# Side-chain replacements in a nanobody against DndE

A lone proline, set on a strand, stands out among the many charged residues of this site on DndE, a DNA sulfur modification protein from Desulfovibrionaceae. The binder is a 124-residue nanobody. All structures and effects on binding described here are computed predictions, not laboratory measurements.

Target sequence: MEELTIQRIPFTKDADNKLRSLKARTGITPNILCRIGFCMSLELPTEPNDVSEAEKGREINRFTLFGEYESCFLAMLAIWKKKKGSTCSLDELLIRHMNRGATSIAQSIHLFK

Starting nanobody: QVQLQESGGGLVQPGGSLRLSCAASGRSLSLATLGWFRQAPGKGREFVASIRGYDGRTDYTDSVKGRFTISRDNAKNTMYLQMNNLKPEDTATYYCARARSLNNVISVEDYGHWGQGTQVTVSS

Modelled complex:
């Protein structure tokens, strides 16, 4: 199995702003929001866009992000990669899905009202 | 739009040192993978070094390992190539470039934005 090498997951400034706004609105911590958003992103039919040109916002430590459920989330990512036939590394796919995930969860803000 | 501009090239004797800079404007480079390529007369562009944005991991072509060091300063939106113990074979036009990928990539085709180039000449 391909291994992740990333230890801190970078979020774009836009994604970071969305997570801050959602935390303020809902009281839900960014790690939980990111986990939900990640799953939402995996359900989308498209490969998430590259983020290399975006301004960086916060980083979240890999253990903080996933906690004790890391193996489960990484398995879901690996299955997604295999199903889609993506040639991107797991590190890059994790970054892309987490950032698209922040957008996905932010677009569902009405569900938290 | 990103614009890349190299500086720091020049004439140097064998064994000498130069530091190249690549300044970016327009867009942040903080997540980008950045690279240096070089082109000697009559040859294609060849990979020299790359630095991955999210963790700073570097990669070097074998002929420059131990002599060249790539680095970046995200606050200044600038990448550097420190070149030590220069040899006549290092004579080339040096280009900085921004990758289309977040990973360390080595092919010209993996890079989508390029600087204008700066000349490095190593001769007695």
């Amino acid at each position: 199995m391909e291994e992740l090498t990333i230890q801190r997951i970078p979020f774009t400034k836009d994604a970071d702003n969305k997570l801050r706004s959602l935390k303020a609105r809902t009281g839900i911590t960014p790690n939980i929001l990111c986990r939900i958003g990640f799953c939402m992103s995996l359900e989308l039919p498209t490969e998430p866009n590259d983020v290399s040109e975006a301004e960086k916002g916060r980083e979240i430590n890999r253990f903080t992000l996933f906690g004790e459920y890391e193996s489960c989330f990484l398995a879901m990512l690996a299955i997604w990669k295999k199903k889609k036939g993506s040639t991107c590394s797991l590190d890059e796919l994790l970054i892309r899905h987490m950032n698209r995930g922040a957008t996905s969860i932010a677009q569902s803000i009405h569900l938290f009202k | 739009q990103v614009q890349l501009q190299e500086s720091g090239g020049g004439l140097v004797q064998p064994g000498g040192s130069l530091r190249l800079s690549c300044a970016a404007s327009g867009r942040s480079l903080s997540l980008a993978t950045l690279g240096w390529f070089r082109q000697a007369p009559g040859k294609g562009r060849e990979f020299v070094a790359s630095i991955r944005g999210y963790d700073g991991r570097t990669d070097y072509t074998d002929s420059v390992k131990g002599r060249f060091t790539i680095s970046r300063d995200n606050a200044k939106n600038t990448m550097y190539l420190q070149m030590n113990n220069l040899k006549p074979e290092d004579t080339a036009t040096y280009y900085c470039a921004r990758a289309r990928s977040l990973n360390n990539v080595i092919s010209v085709e993996d890079y989508g934005h390029w600087g204008q180039g700066t000349q490095v000449t190593v001769s007695s």

Numbering is sequential along each chain and follows no antibody scheme. At the start, the nanobody's CDR1 lies along the target loop spanning Ser52 to Lys56, and its CDR2 reaches the target's Pro10 and the helix bearing Asp91 and Ile95. CDR3 touches both loop and helix. Each trial makes one replacement in the nanobody and is compared with the parent, the best design up to that point.

Trial 1. N103Q, in CDR3, leaves predicted affinity essentially unchanged. Asn103 only grazes the target's Ser89 and Glu92, whereas the longer glutamine forms a hydrogen bond with Ser89. The nanobody's Ser101 meanwhile loses its hydrogen bond to Glu92, which may cancel the gain. The parent is retained.

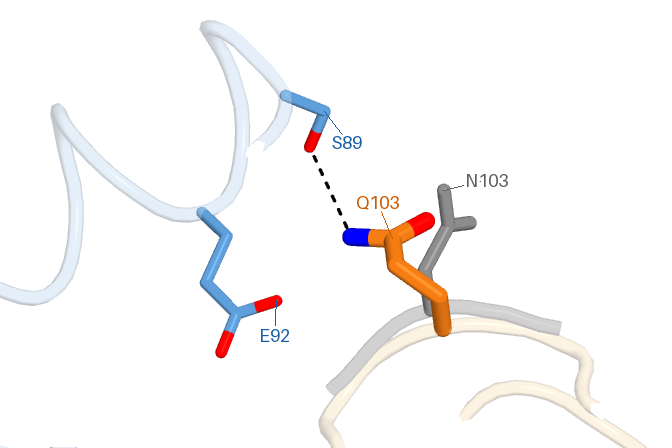
N103Q beside target Ser89 and Glu92, with the old side chain gray, the new one orange and target residues blue. These views use one predicted model apiece and draw its polar contacts as dashes; only those that persist from model to model count as bonds in the text.

Trial 2. With R98K, in CDR3, the modelled interface improves. Arg98 hydrogen-bonds to the backbone of the target's Ser52 and rests against Glu53. Lysine also bonds to Ser52 and packs against both residues, suggesting that its slimmer tip fits this acidic loop better while keeping the positive charge. Elsewhere, the nanobody's Arg27 meets Glu53 and its Leu102 backbone bonds to Glu92, while its Ala32 and Ser101 lose hydrogen bonds. This variant becomes the parent.

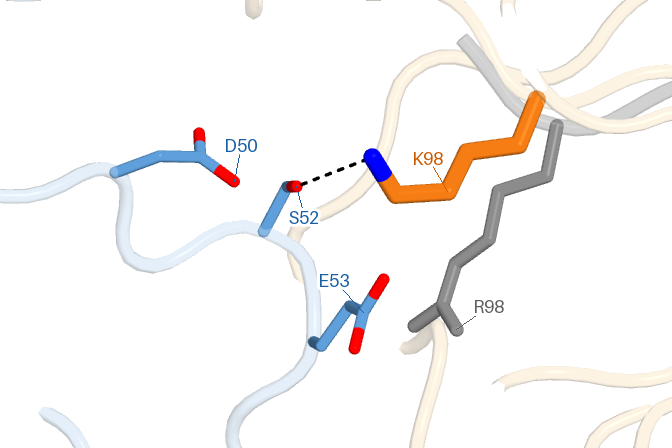
R98K with target Asp50, Ser52 and Glu53.

Trial 3. L102E, in CDR3, makes the nanobody far less likely to bind, by the model. Leu102 lies against the target's Ser52, Glu92 and Ile95. Glutamate gains a salt bridge to the target's Arg96, but gives up the Ser52 and Ile95 contacts and brings negative charge close to Asp50 and Glu92. Repulsion and lost packing probably outweigh the new ion pair, and the replacement is dropped.

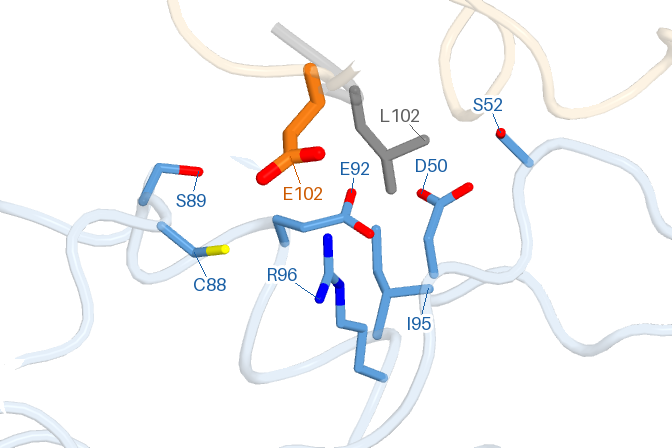
L102E among target residues including Asp50, Glu92, Ile95 and Arg96.

Trial 4. Predicted affinity falls sharply with L31D, in CDR1. Leu31 nestles against the target's Pro10, Val51 and Lys56, and with aspartate the model cannot place the nanobody reliably. Burying a short, charged group against these largely nonpolar surfaces is probably costly, even with a lysine nearby. The parent stands.

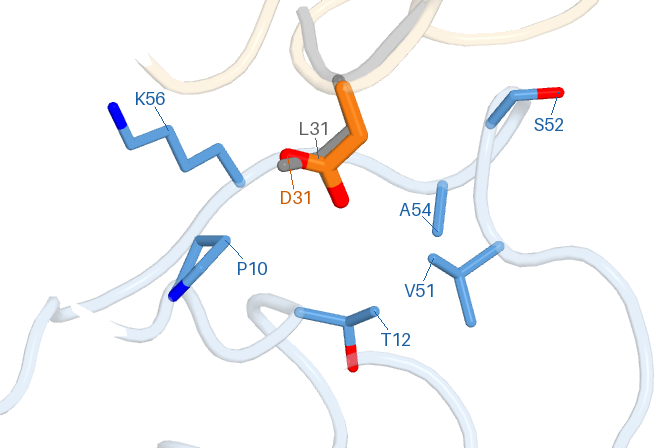
L31D laid onto the parent's pose, near target Pro10, Val51 and Lys56.

Trial 5. A32Y, also in CDR1, is expected to hurt badly. The small Ala32 sits directly against the target's Ser52, and the tyrosine variant yields no trustworthy binding arrangement. A plausible reading is that an aromatic ring has no room so close to the target loop. Alanine stays.

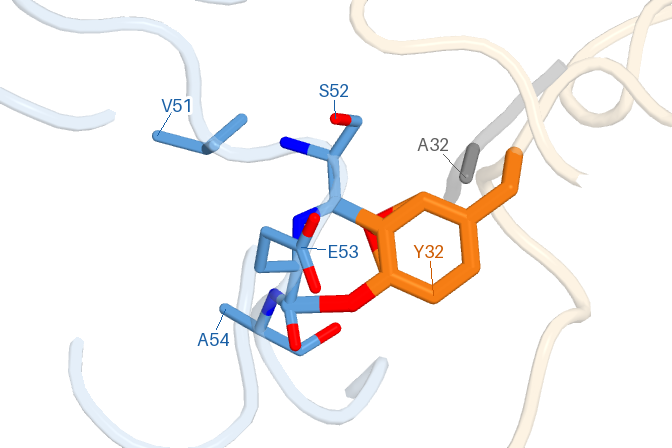
A32Y beside the target loop from Val51 to Ala54.

Trial 6. After L29N, in CDR1, the modelled interaction is about as strong as before. Leu29 only brushes the target's Ser52, while Asn29 forms a backbone-to-backbone hydrogen bond with Lys56. New backbone bonds to Ser52 also appear, but the nanobody's Arg27 loses its salt bridge to Glu53 and its Ser28 leaves Glu55. The exchange appears roughly even, and the parent is kept.

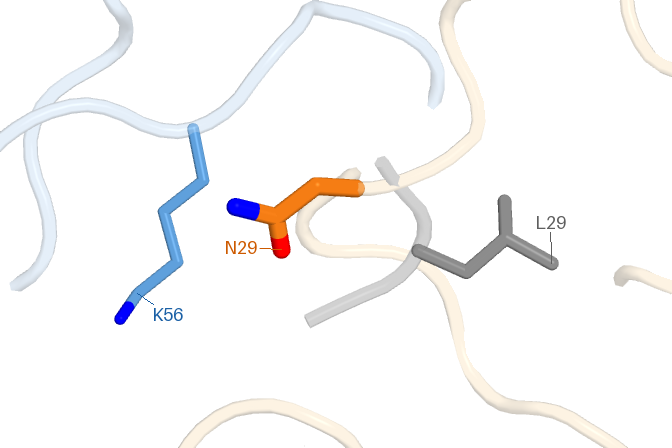
L29N with target Lys56, the old binder laid onto the new pose.

Trial 7. The modelled interface deteriorates with S28G, in CDR1. Ser28 rests on the target's Glu55, whereas glycine merely skims Ser52, Glu53 and Ala54. The nanobody's Arg27 and Ser30 also lose their bonds to this loop, although its Arg52 gains bonds to the target's Thr5 and Asp91. Glycine's flexibility may loosen CDR1 as a whole. Serine is retained.

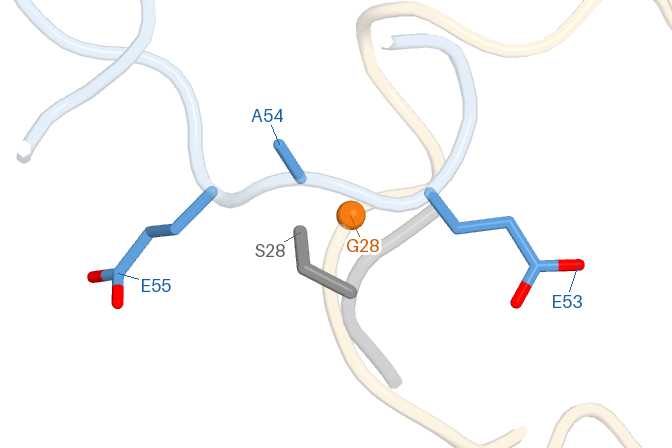
S28G with target Glu53, Ala54 and Glu55.

Trial 8. S101K, in CDR3, makes the modelled interaction stronger. Both serine and lysine only graze the target's Glu92, so direct contact does not explain the result. Elsewhere, the nanobody's Lys98 gains a salt bridge to Asp50 and its Asn103 settles against Ser89, while its Ser28, Ser30 and Leu102 lose contacts. Added positive charge near an acidic surface may contribute. The new parent carries R98K+S101K.

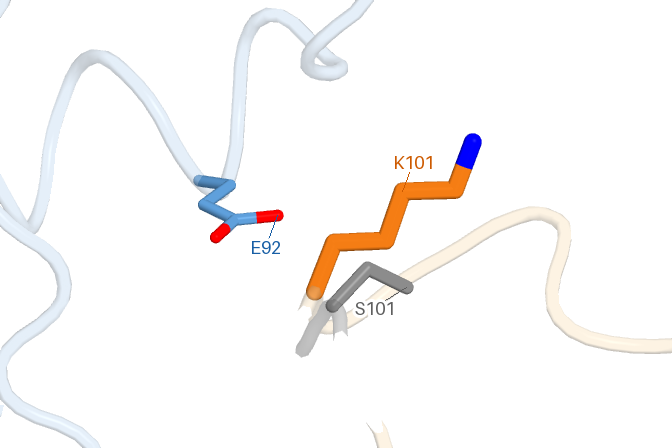
S101K near target Glu92.

Trial 9. Y54E, in CDR2, causes predicted affinity to fall steeply. Tyr54 lies against the target's Ile6, Pro10, Asp91 and Ile95 and hydrogen-bonds to Asp91. With glutamate, no dependable docking emerges. The likely cause is the loss of a ring that covers this nonpolar patch, perhaps compounded by repulsion from Asp91. The variant is discarded.

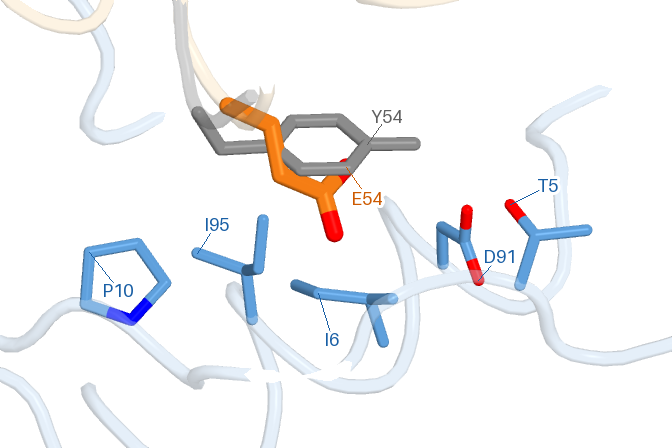
Y54E laid onto the parent's pose, with target Ile6, Pro10, Asp91 and Ile95.

Trial 10. With S28W, in CDR1, the nanobody is much less likely to bind, by the model. Ser28 makes only glancing contact with the target loop in this parent, while tryptophan presses against Glu53, Ala54 and Glu55. The added contact does not account for the decline, though a bulky hydrophobic ring may be a poor match for this charged stretch. The parent is unchanged.

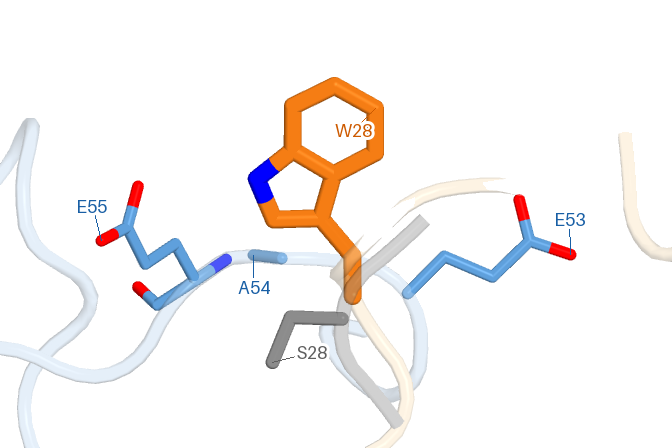
W28, from the S28W replacement, with target Glu53, Ala54 and Glu55.

Trial 11. The modelled interface deteriorates severely with L29I, in CDR1. Leu29 lightly touches the target's Ser52 and Glu53, and isoleucine makes no consistent contact. The nanobody's Lys98 loses its salt bridge to Asp50, while its Ser30 regains a bond to the Lys56 backbone. These changes explain little of so large an effect. Since asparagine is tolerated in an earlier parent, branching next to the backbone may be what disturbs the loop. Leucine stays.

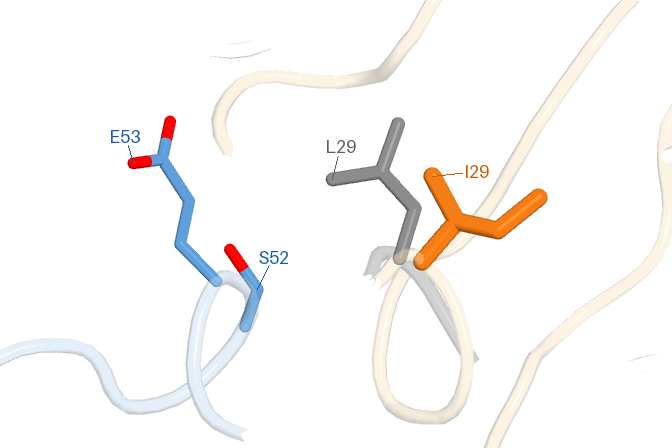
L29I with target Ser52 and Glu53.

Trial 12. L102I, in CDR3, is expected to hurt substantially. Leu102 packs against the target's Glu92 and bonds to it through the backbone. Isoleucine touches Asp91 and Glu92 but lacks that bond. The nanobody's Arg52 and Asn103 now engage Asp91, and its Tyr54 loses hold of it. Side-chain shape therefore seems to matter here as well as hydrophobicity. The replacement is dropped.

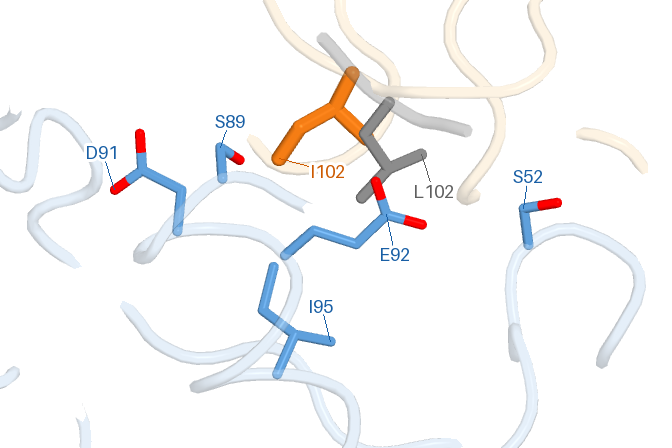
L102I among target residues including Asp91, Glu92 and Ile95.

Trial 13. L31A, in CDR1, leaves the modelled interaction far weaker. Leu31 spans the target's Pro10, Ser52 and Lys56. With alanine the nanobody docks differently, with residue 31 touching Pro10 and Glu59 and bonding to Glu59 through its backbone. Together with the aspartate result, this suggests that leucine's nonpolar bulk anchors the pose. The parent stands.

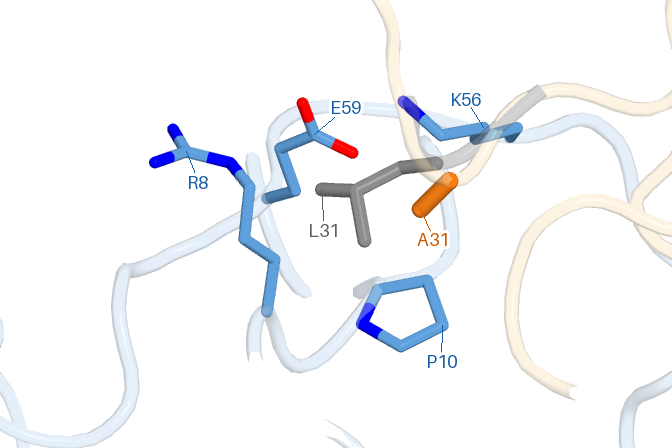
L31A with target Arg8, Pro10, Lys56 and Glu59, the old binder laid onto the new pose.

Trial 14. With R52Y, in CDR2, predicted affinity falls a long way. The nanobody's Arg52 only brushes the target's Thr5 and Asp91, and tyrosine finds no lasting partner. Its Tyr54 loses contact with Asp91 and its Lys98 with Asp50, despite new CDR1 hydrogen bonds. Arginine may help indirectly, through its charge or by supporting the position of Tyr54. It is retained.

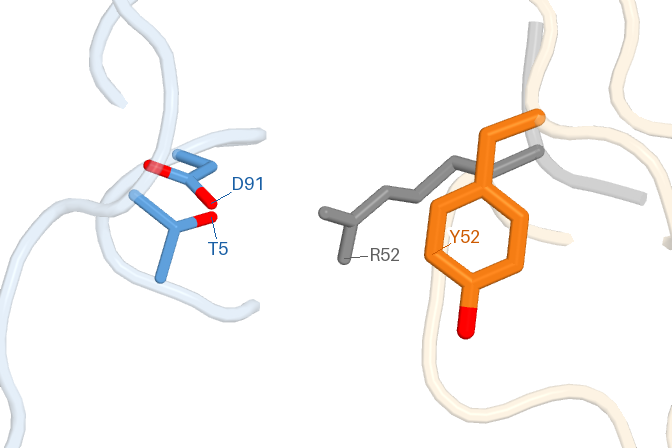
R52Y with target Thr5 and Asp91.

Trial 15. K101T, in CDR3, makes the modelled interaction weaker. Threonine, like lysine, only skims the target's Glu92. The nanobody's Lys98 loses its salt bridge to Asp50 and its Asn103 leaves Ser89, while its Ser28 and Leu102 regain packing. This largely reverses the changes of trial 8, supporting an indirect benefit of lysine over small hydroxyl side chains. Lys101 is kept.

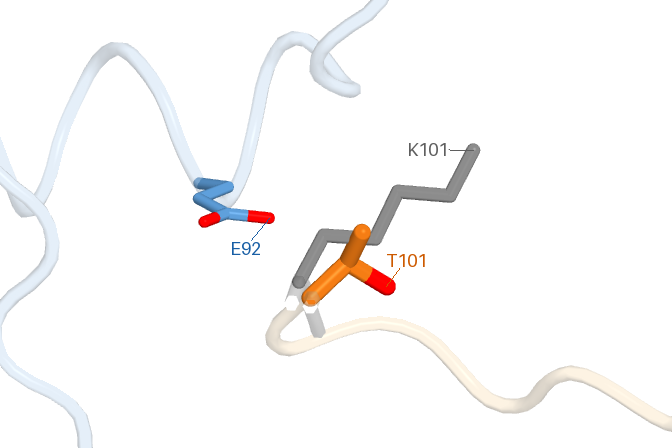
K101T near target Glu92.

Trial 16. Predicted affinity rises with S30E, in CDR1. Ser30 scarcely reaches the target's Lys56, whereas the longer glutamate lies along it and forms a salt bridge. Negative charge probably suits this spot because it faces a basic residue at the end of an otherwise acidic loop. The parent now carries S30E+R98K+S101K.

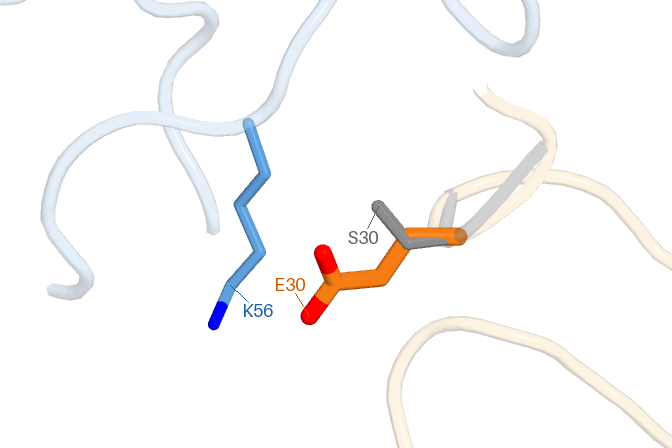
S30E with target Lys56.

Trial 17. Y54R, in CDR2, makes the nanobody far less likely to bind, by the model. In place of Tyr54's packing on the target's Ile6, Pro10 and Ile95 and its hydrogen bond to Asp91, the variant gives no reliable pose. Arginine could in principle pair with Asp91, yet neither charge is tolerated here, which points to the ring as the important feature. The parent is retained.

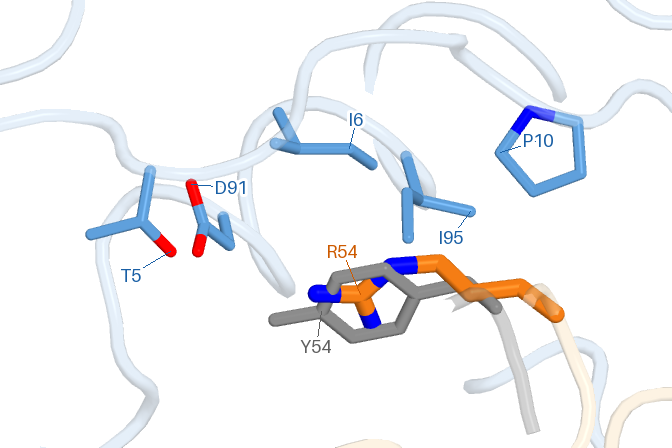
Y54R laid onto the parent's pose, with target Ile6, Pro10, Asp91 and Ile95.

The best design overall is S30E+R98K+S101K. Its predicted binding is far better than that of the starting nanobody, and its interface is modelled with confidence.

Final nanobody: QVQLQESGGGLVQPGGSLRLSCAASGRSLELATLGWFRQAPGKGREFVASIRGYDGRTDYTDSVKGRFTISRDNAKNTMYLQMNNLKPEDTATYYCAKARKLNNVISVEDYGHWGQGTQVTVSS

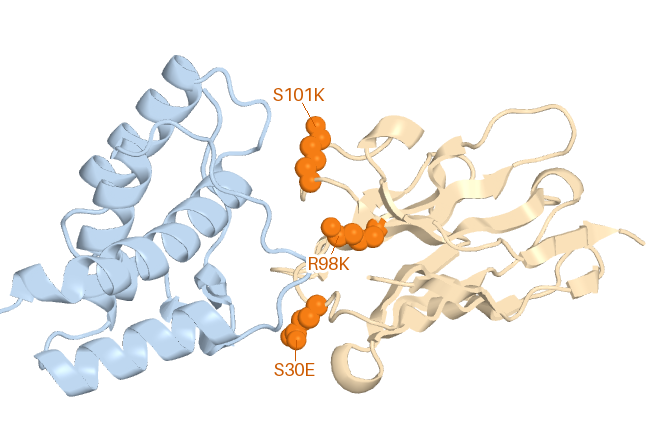
The final complex, with the target pale blue, the nanobody pale orange and the side chains that differ from the start as orange spheres.

Against this target, the predictions favor two anchors around its Pro10: tyrosine at nanobody position 54, which also covers Ile6 and Ile95 and bonds to Asp91, and leucine at position 31, which also meets Ser52 and Lys56. Leucine at nanobody position 102 holds the target's Glu92, with Asn103 bonded to the target's Ser89.

Around these anchors, the predictions favor locally matched charge. On the nanobody, this means lysine at 98 to bridge the target's Asp50 and Glu53, glutamate at 30 to pair with Lys56, and lysine at 101 and arginine at 52, both of which seem to act indirectly. They also favor keeping the small Ser28 and Ala32 against the target loop. The replacements they disfavor are charged residues at position 54, acids at 31 or 102, alanine at 31, glycine at 28, aromatic rings at 28, 32 or 52, and isoleucine for leucine at 29 or 102.